A tryptophan, set in a loop among prolines and basic side chains, marks this site on the tRNA (guanine-N(7)-)-methyltransferase from Clostridiaceae. The starting design was a helical minibinder of 71 residues. All structures and binding changes here came from a computational model, and none was measured.

Target sequence: MRLRRKAWARPELLESNLFIKNPREFKGRFHELFGNKNDICLELGCGKGKFIENIAKENMDKNFVAVDLKDEVLVYVKRKCEELNLNNVRILSFDINYIDEVFEENEVLDIYLNFSTPWPKARHNKRRLTYPRFLQKYIKIMKDDSKIILKTDHEEFFLASIEYLEENDFEIIYKTFDLHSENIKNIMTEYEEKFINKGMKIMHLVSKYKGRGK

Starting binder: QEEEEALEIFEEFLEEFEEVVEEEGISQEEKKERADDVFAEHYEDLSSHPREVSKEYLDIIDDILDDFLAQ

Folding the sequences together gives this model.
């Protein structure tokens, strides 16, 4: 049964120094967890962690928290980061609905949303990680001028997300409907590697939080 | 492997969805809420797979939920 398959994953995560066991206890104190004051970036819905391992490896002057609800996918992140000795990554098994309970105001720099579920039916739009109520939670923890950086293969979701962002204190500073045609440096995800071989288009945006302003 | 994983997720949806529909002692409104939650979990898992593998399953479970919610 599904529960039996999931039960194997949590014990393996708990054995790792990379796994955040009591996330709410670190609110405002993540610099203590990492042992430095480098900026902290999140990947929300990190999956098996191909993106997080690559971006962390290329950005050792930043800290990363890989967030997902599914322990069984986070085990892949744990194993890969341990193999590569990536000490600037931490693993968070947590419901993103409550992400503002984990981080303090101004504790998070950039947030990455890579191929999050598009929820195309109107009855499920509230589940989108770019939906206004989620954006309001991210704003509570993000620094001024911090970014939400998004990739998706769903055009309607992409267009809706632009609207959500612009209506909720973000400015779109870059967007493309075909990332791979732009000849721009890109850190690949596992999904993206499989998808590009099928000839489908990846849409990408960078949005900047306008800040609390004065 | 992608196809095998997607099939497994689809089969788990069918089992969990049937358990909700057949559960005794809860209202139809509560069944619809739980059915939607079961759908959402499996839809999200299937969506992490390539479209060529997952599209048919996604369409089927979407139709199953739509039919149930229309009752």
């Amino acid at each position: 049964m599904r529960l039996r398959r999931k039960a194997w994953a949590r014990p393996e995560l708990l054995e790792s120094n990379l796994f955040i066991k009591n996330p709410r206890e670190f609110k405002g104190r993540f610099h203590e967890l990492f042992g430095n004051k480098n900026d902290i970036c999140l990947e929300l819905g990190c999956g098996k962690g191909k993106f997080i391992e690559n971006i962390a490896k290329e950005n050792m002057d930043k800290n990363f928290v890989a967030v997902d609800l599914k322990d069984e996918v986070l085990v892949y992140v744990k194993r890969k980061c341990e193999e590569l000795n990536l000490n600037n990554v931490r693993i968070l098994s947590f419901d993103i609905n409550y992400i503002d309970e984990v981080f303090e105001e101004n504790e998070v720099l950039d947030i990455y949303l890579n191929f999050s579920t598009p929820w195309p039916k109107a009855r499920h739009n509230k589940r989108r990680l770019t939906y206004p109520r989620f954006l309001q939670k991210y704003i509570k923890i993000m620094k001024d001028d911090s970014k939400i950086i998004l990739k998706t293969d769903h055009e309607e979701f992409f267009l809706a997300s632009i609207e959500y962002l612009e209506e909720n204190d973000f400015e779109i500073i870059y967007k493309t409907f075909d990332l791979h045609s732009e000849n721009i440096k890109n850190i690949m995800t596992e999904y993206e590697e499989k998808f590009i071989n099928k000839g489908m288009k990846i849409m990408h945006l960078v949005s900047k939080y306008k800040g609390r302003g004065k | 492997q992608e196809e095998e994983e997607a099939l497994e997720i689809f089969e788990e949806f069918l089992e969990e969805f049937e358990e909700v529909v057949e559960e005794e002692g809860i209202s139809q409104e509560e069944k619809k809420e739980r059915a939607d939650d079961v759908f959402a979990e499996h839809y999200e898992d299937l969506s992490s797979h390539p479209r060529e593998v997952s599209k048919e399953y996604l369409d089927i479970i979407d139709d199953i939920l739509d039919d149930f919610l229309a009752q």

Swaps were made in the binder, and each variant was compared with the baseline, the best design up to that point.

For L65H, the predicted outcome was a gain of affinity. Leu65, in the binder's third helix, had only grazed the target's Arg123 and His124, whereas histidine hydrogen-bonded to Arg123. The binder also shifted: its Asp62 gained a backbone hydrogen bond with Arg123 and its Phe39 met the target's Trp119, while some other contacts lapsed. A ring able to accept a hydrogen bond plausibly suited this basic patch better than leucine. The swap entered the baseline.

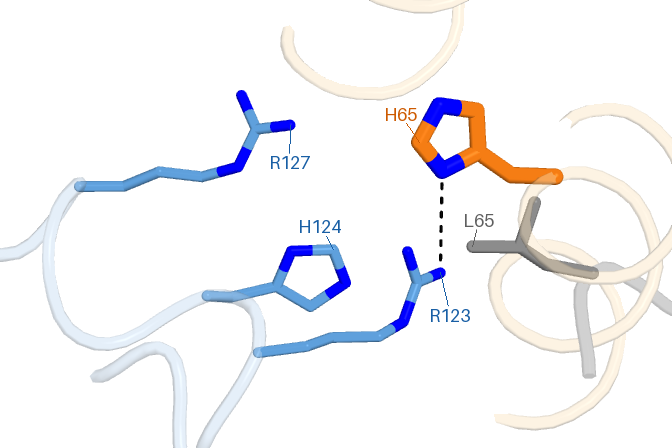
L65H near target Arg123, His124 and Arg127, with the old side chain gray, the new one orange and target residues blue. Throughout, dashed lines are the polar contacts of just the one model drawn; a bond that most other predictions lack is treated as absent in the text.

Predicted binding after R34L was essentially unchanged. Neither side chain at this second-helix position had a lasting contact with the target, and the baseline kept its arginine.

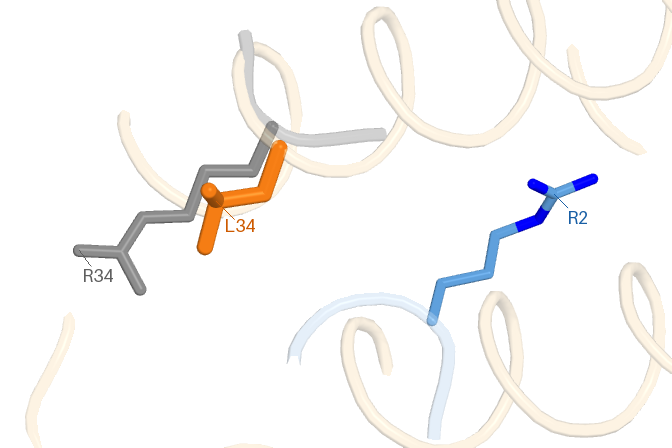
R34L with target Arg2.

With D37E, the binder was modelled to bind about as tightly as the baseline. Asp37, in the second helix, had rested against the target's Arg2. The longer glutamate lost that contact, and the binder's Ala40 left Trp119, at no evident cost. Asp37 stayed.

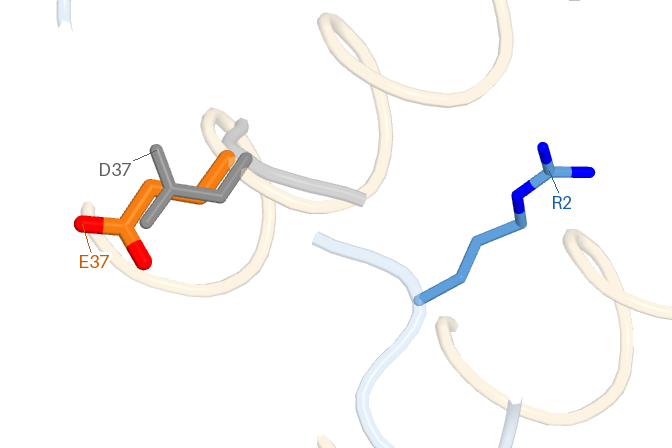
D37E with target Arg2.

E19V with H65Q rendered the binder far weaker in the prediction. Position 19, in the first helix, had no steady contact either way. Gln65 merely brushed the target's Arg123, and the binder shifted, losing Asp62's backbone bond there and Glu44's packing on the target's Thr117 and Trp119. New salt bridges elsewhere did not compensate. Losing the histidine was the likelier cause, though the pairing left that open. Both swaps were dropped.

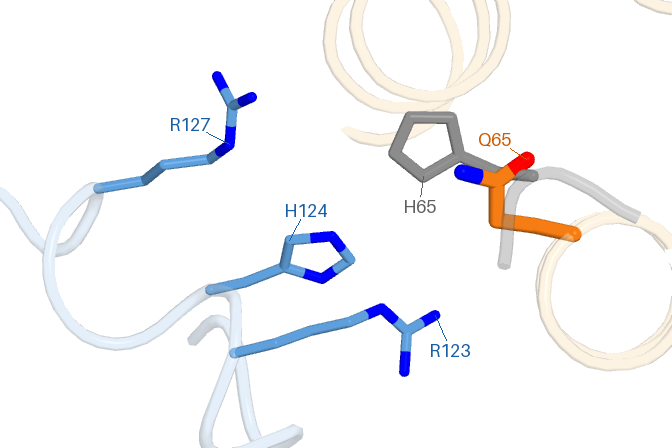
H65Q with target Arg123, His124 and Arg127.

E41Y with S48Q, both in the second helix, seemed to help computed binding. Glu41 had hardly reached the target's first two residues, while tyrosine lay against its Leu3 and Lys70 and hydrogen-bonded to Glu72. Ser48 had skimmed the target's Tyr191, while the longer glutamine bonded to the backbone of Phe115. Either could have supplied the gain, and both joined the baseline.

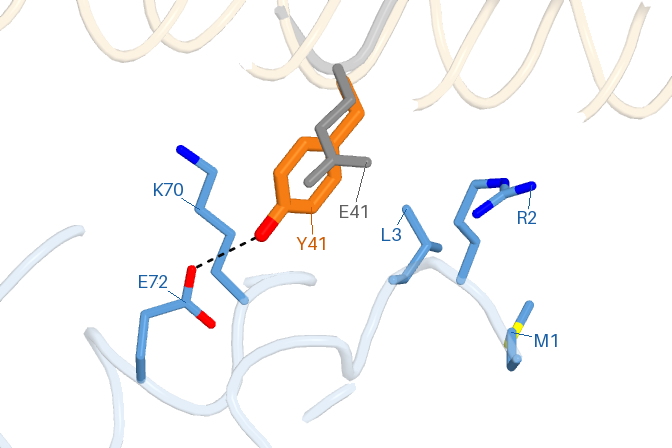
E41Y with target Met1, Arg2, Leu3, Lys70 and Glu72.

For D36Y with S47F, the predicted outcome was a large loss of affinity. In the second helix, Asp36's salt bridge to the target's Arg127 gave way to packing and a hydrogen bond. Phe47 covered the target's Thr117, Pro118 and Pro120, where serine had only grazed Thr117. But the binder moved, losing Phe39's contact with Arg127 and the backbone bonds involving its Gln48 and Asp62. The added bulk or the lost charge may have unseated it. Neither swap was kept.

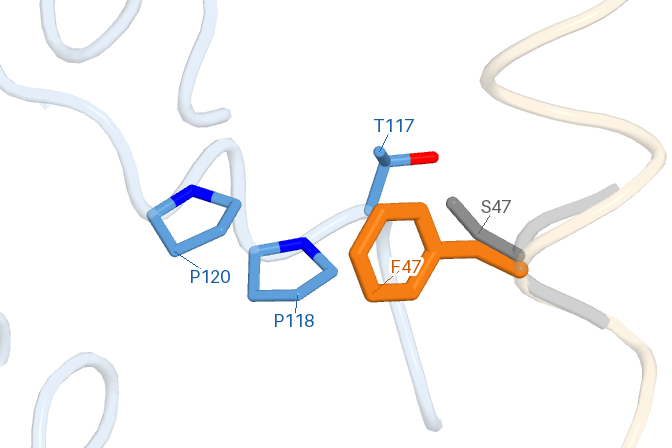
S47F with target Thr117, Pro118 and Pro120.

Modelled binding after E19A stayed about level, and Glu19 was retained. Neither residue held the target, although the binder's Phe39 and Asp45 lost some packing. This tolerance pointed further toward H65Q in the earlier loss, with the caveat that alanine is not valine.

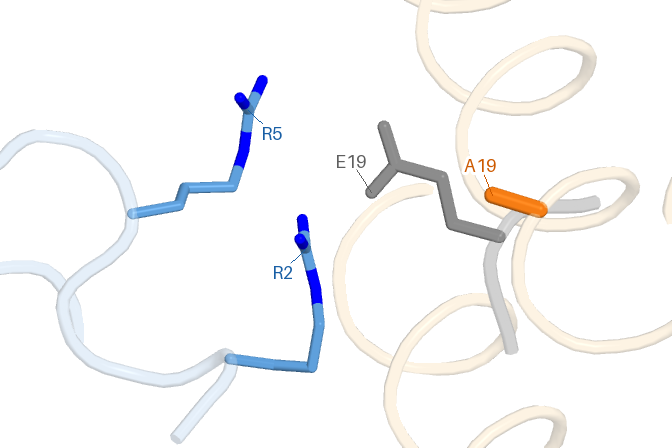
E19A with target Arg2 and Arg5.

Carrying Y41H and Q48L, the binder was expected to bind much like the baseline. His41 still lay against the target's Leu3 and Lys70 but made no bond to Glu72. Leu48 gave up the Phe115 backbone bond for glancing contacts with the target's Phe115, Tyr191 and Phe195. Both hydrogen bonds thus looked dispensable, and ring packing at 41 may have mattered more. Tyr41 and Gln48 remained.

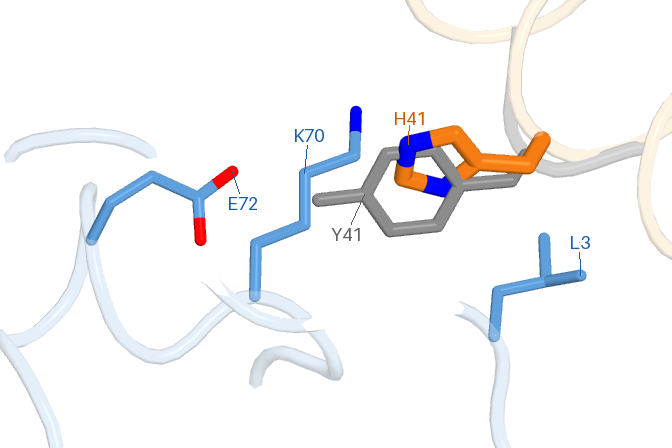
Y41H with target Leu3, Lys70 and Glu72.

Y41F with Y43I left the binder much less potent in the model. Phe41 retained the target's Lys70 but lost Leu3 and Glu72. Tyr43, also in the second helix, had spanned the target's Thr117 and Trp119, while isoleucine reached only Trp119. The binder's Asp62 and His65 also lost their hydrogen bonds with Arg123. Since the Glu72 bond had seemed expendable, losing the broad ring at 43 was a plausible but unisolated cause. The pair was rejected.

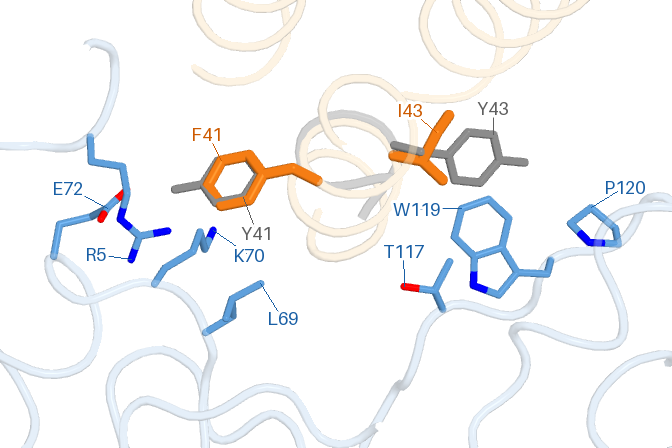
Y41F and Y43I with target Lys70, Glu72, Thr117, Trp119 and Pro120.

D45Q appeared neutral for predicted binding. Glutamine preserved this second-helix position's packing on the target's Lys70 without the salt bridge, suggesting that the charge added little. Asp45 was left in place.

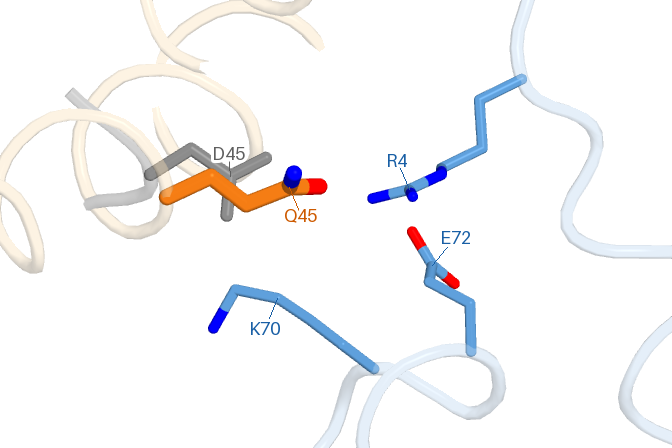
D45Q with target Arg4, Lys70 and Glu72.

For A40V with L69E, the computed outcome was a gain of affinity. Valine, like alanine, sat on the target's Trp119, and may have covered its indole ring more fully. Near the end of the third helix, Leu69 had just touched the target's Arg123, and glutamate made no steady contact, though its charge could suit the basic surroundings. The binder's Phe39 left Arg127 and its Tyr41 left Leu3, so the contacts alone did not explain the gain. Both swaps were carried forward.

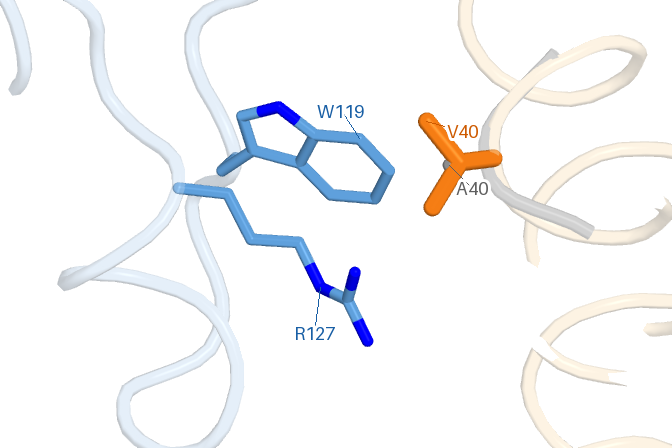
A40V with target Trp119 and Arg127.

Predicted binding after D66S was about the same. Asp66, in the third helix, had packed and formed a salt bridge with the target's Arg123, which serine scarcely reached. The binder's Asp62 and His65 may have held that arginine well enough. The baseline kept Asp66.

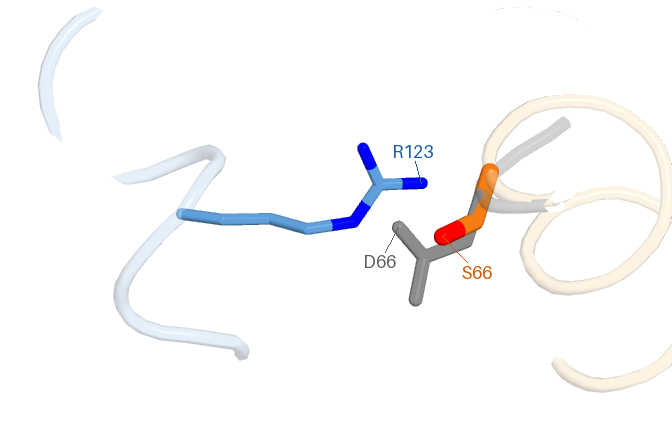
D66S with target Arg123.

With H42N and D62E, the binder was predicted to bind far more loosely. His42, in the second helix, lost only a faint contact with the target's Arg5. Asp62, in the third, had made salt bridges to the target's Lys121 and Arg123, a backbone bond with Arg123 and a hydrogen bond to His124. Glutamate kept only Lys121. Its extra methylene probably spoiled the fit, although H42N could have contributed. Neither was adopted.

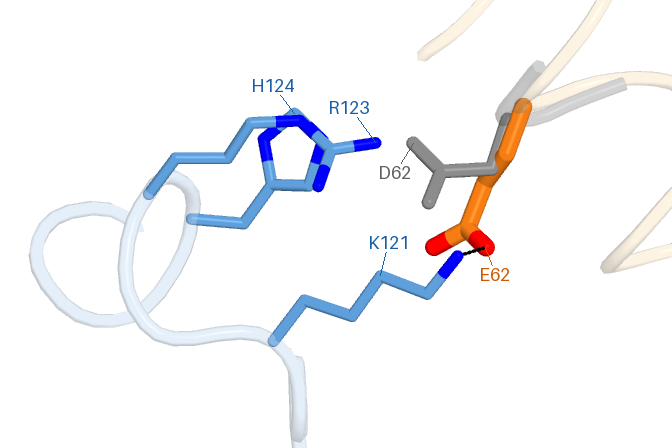
D62E with target Lys121, Arg123 and His124.

E2K with P50R left the binder about equally potent in the model. In the first helix, Lys2 lost the glutamate's salt bridge to the target's Lys194 and its packing on Phe195. In the binder's loop, Arg50 traded proline's Phe195 contact for the target's Pro118 and a salt bridge to Asp153. The binder's Arg51 also reached Asp153, while Gln48 lost its backbone bond. Gains and losses may have cancelled, and the baseline stood.

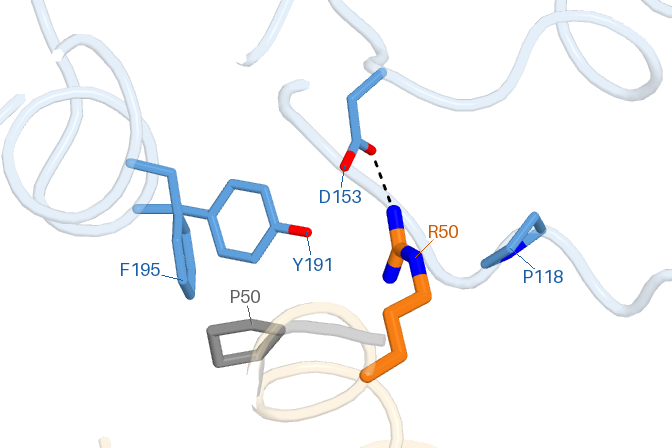
P50R with target Pro118, Asp153, Tyr191 and Phe195.

R51P seemed to make little difference to computed binding. Arg51, at the start of the third helix, had packed and hydrogen-bonded with the target's His154. Proline did neither, so those contacts apparently counted for little. The swap was not kept.

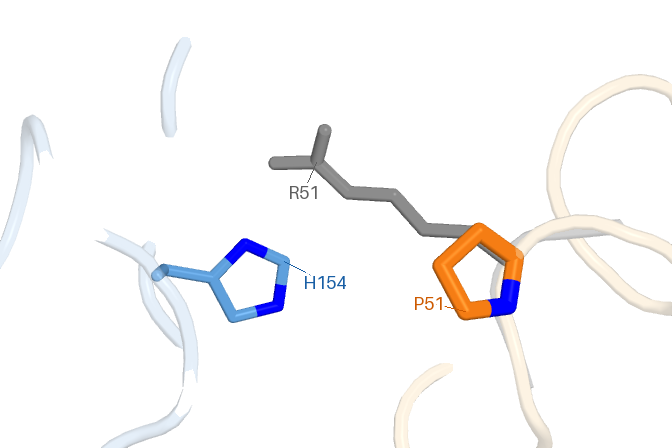
R51P with target His154.

The best design combined A40V, E41Y, S48Q, L65H and L69E. Its predicted binding was far better than the starting binder's, and its interface was modelled with confidence.

Final binder: QEEEEALEIFEEFLEEFEEVVEEEGISQEEKKERADDVFVYHYEDLSQHPREVSKEYLDIIDDIHDDFEAQ

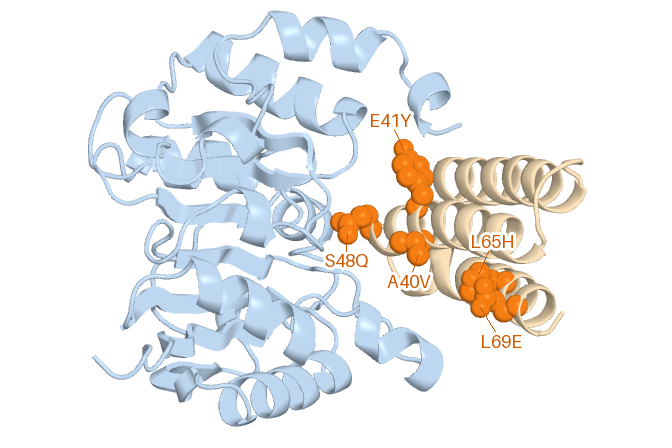
The final complex, with the target pale blue, the binder pale orange and side chains that differ from the start as orange spheres.

The predictions favored a binder that gripped two neighboring features of the target. At Lys121, Arg123 and His124, they favored a short acid at binder position 62 and histidine at 65, rather than leucine or, tentatively, glutamine. Every large loss broke the backbone bond between position 62 and Arg123. Around Thr117 and Trp119, they favored cover from the binder's Phe39, Val40, Tyr43 and Glu44, with a ring at 41 lying on the target's Lys70. Val40 and Tyr41 each arrived with a partner, Glu69 and Gln48 respectively, so their credit was shared.

Binder positions 19, 34, 37, 45, 51 and 66 tolerated at least one swap, and several salt bridges appeared optional. The changes to avoid, each seen only within a pair, were lengthening Asp62, replacing His65 with glutamine, trading Tyr43 for isoleucine, and putting bulky rings at 36 and 47.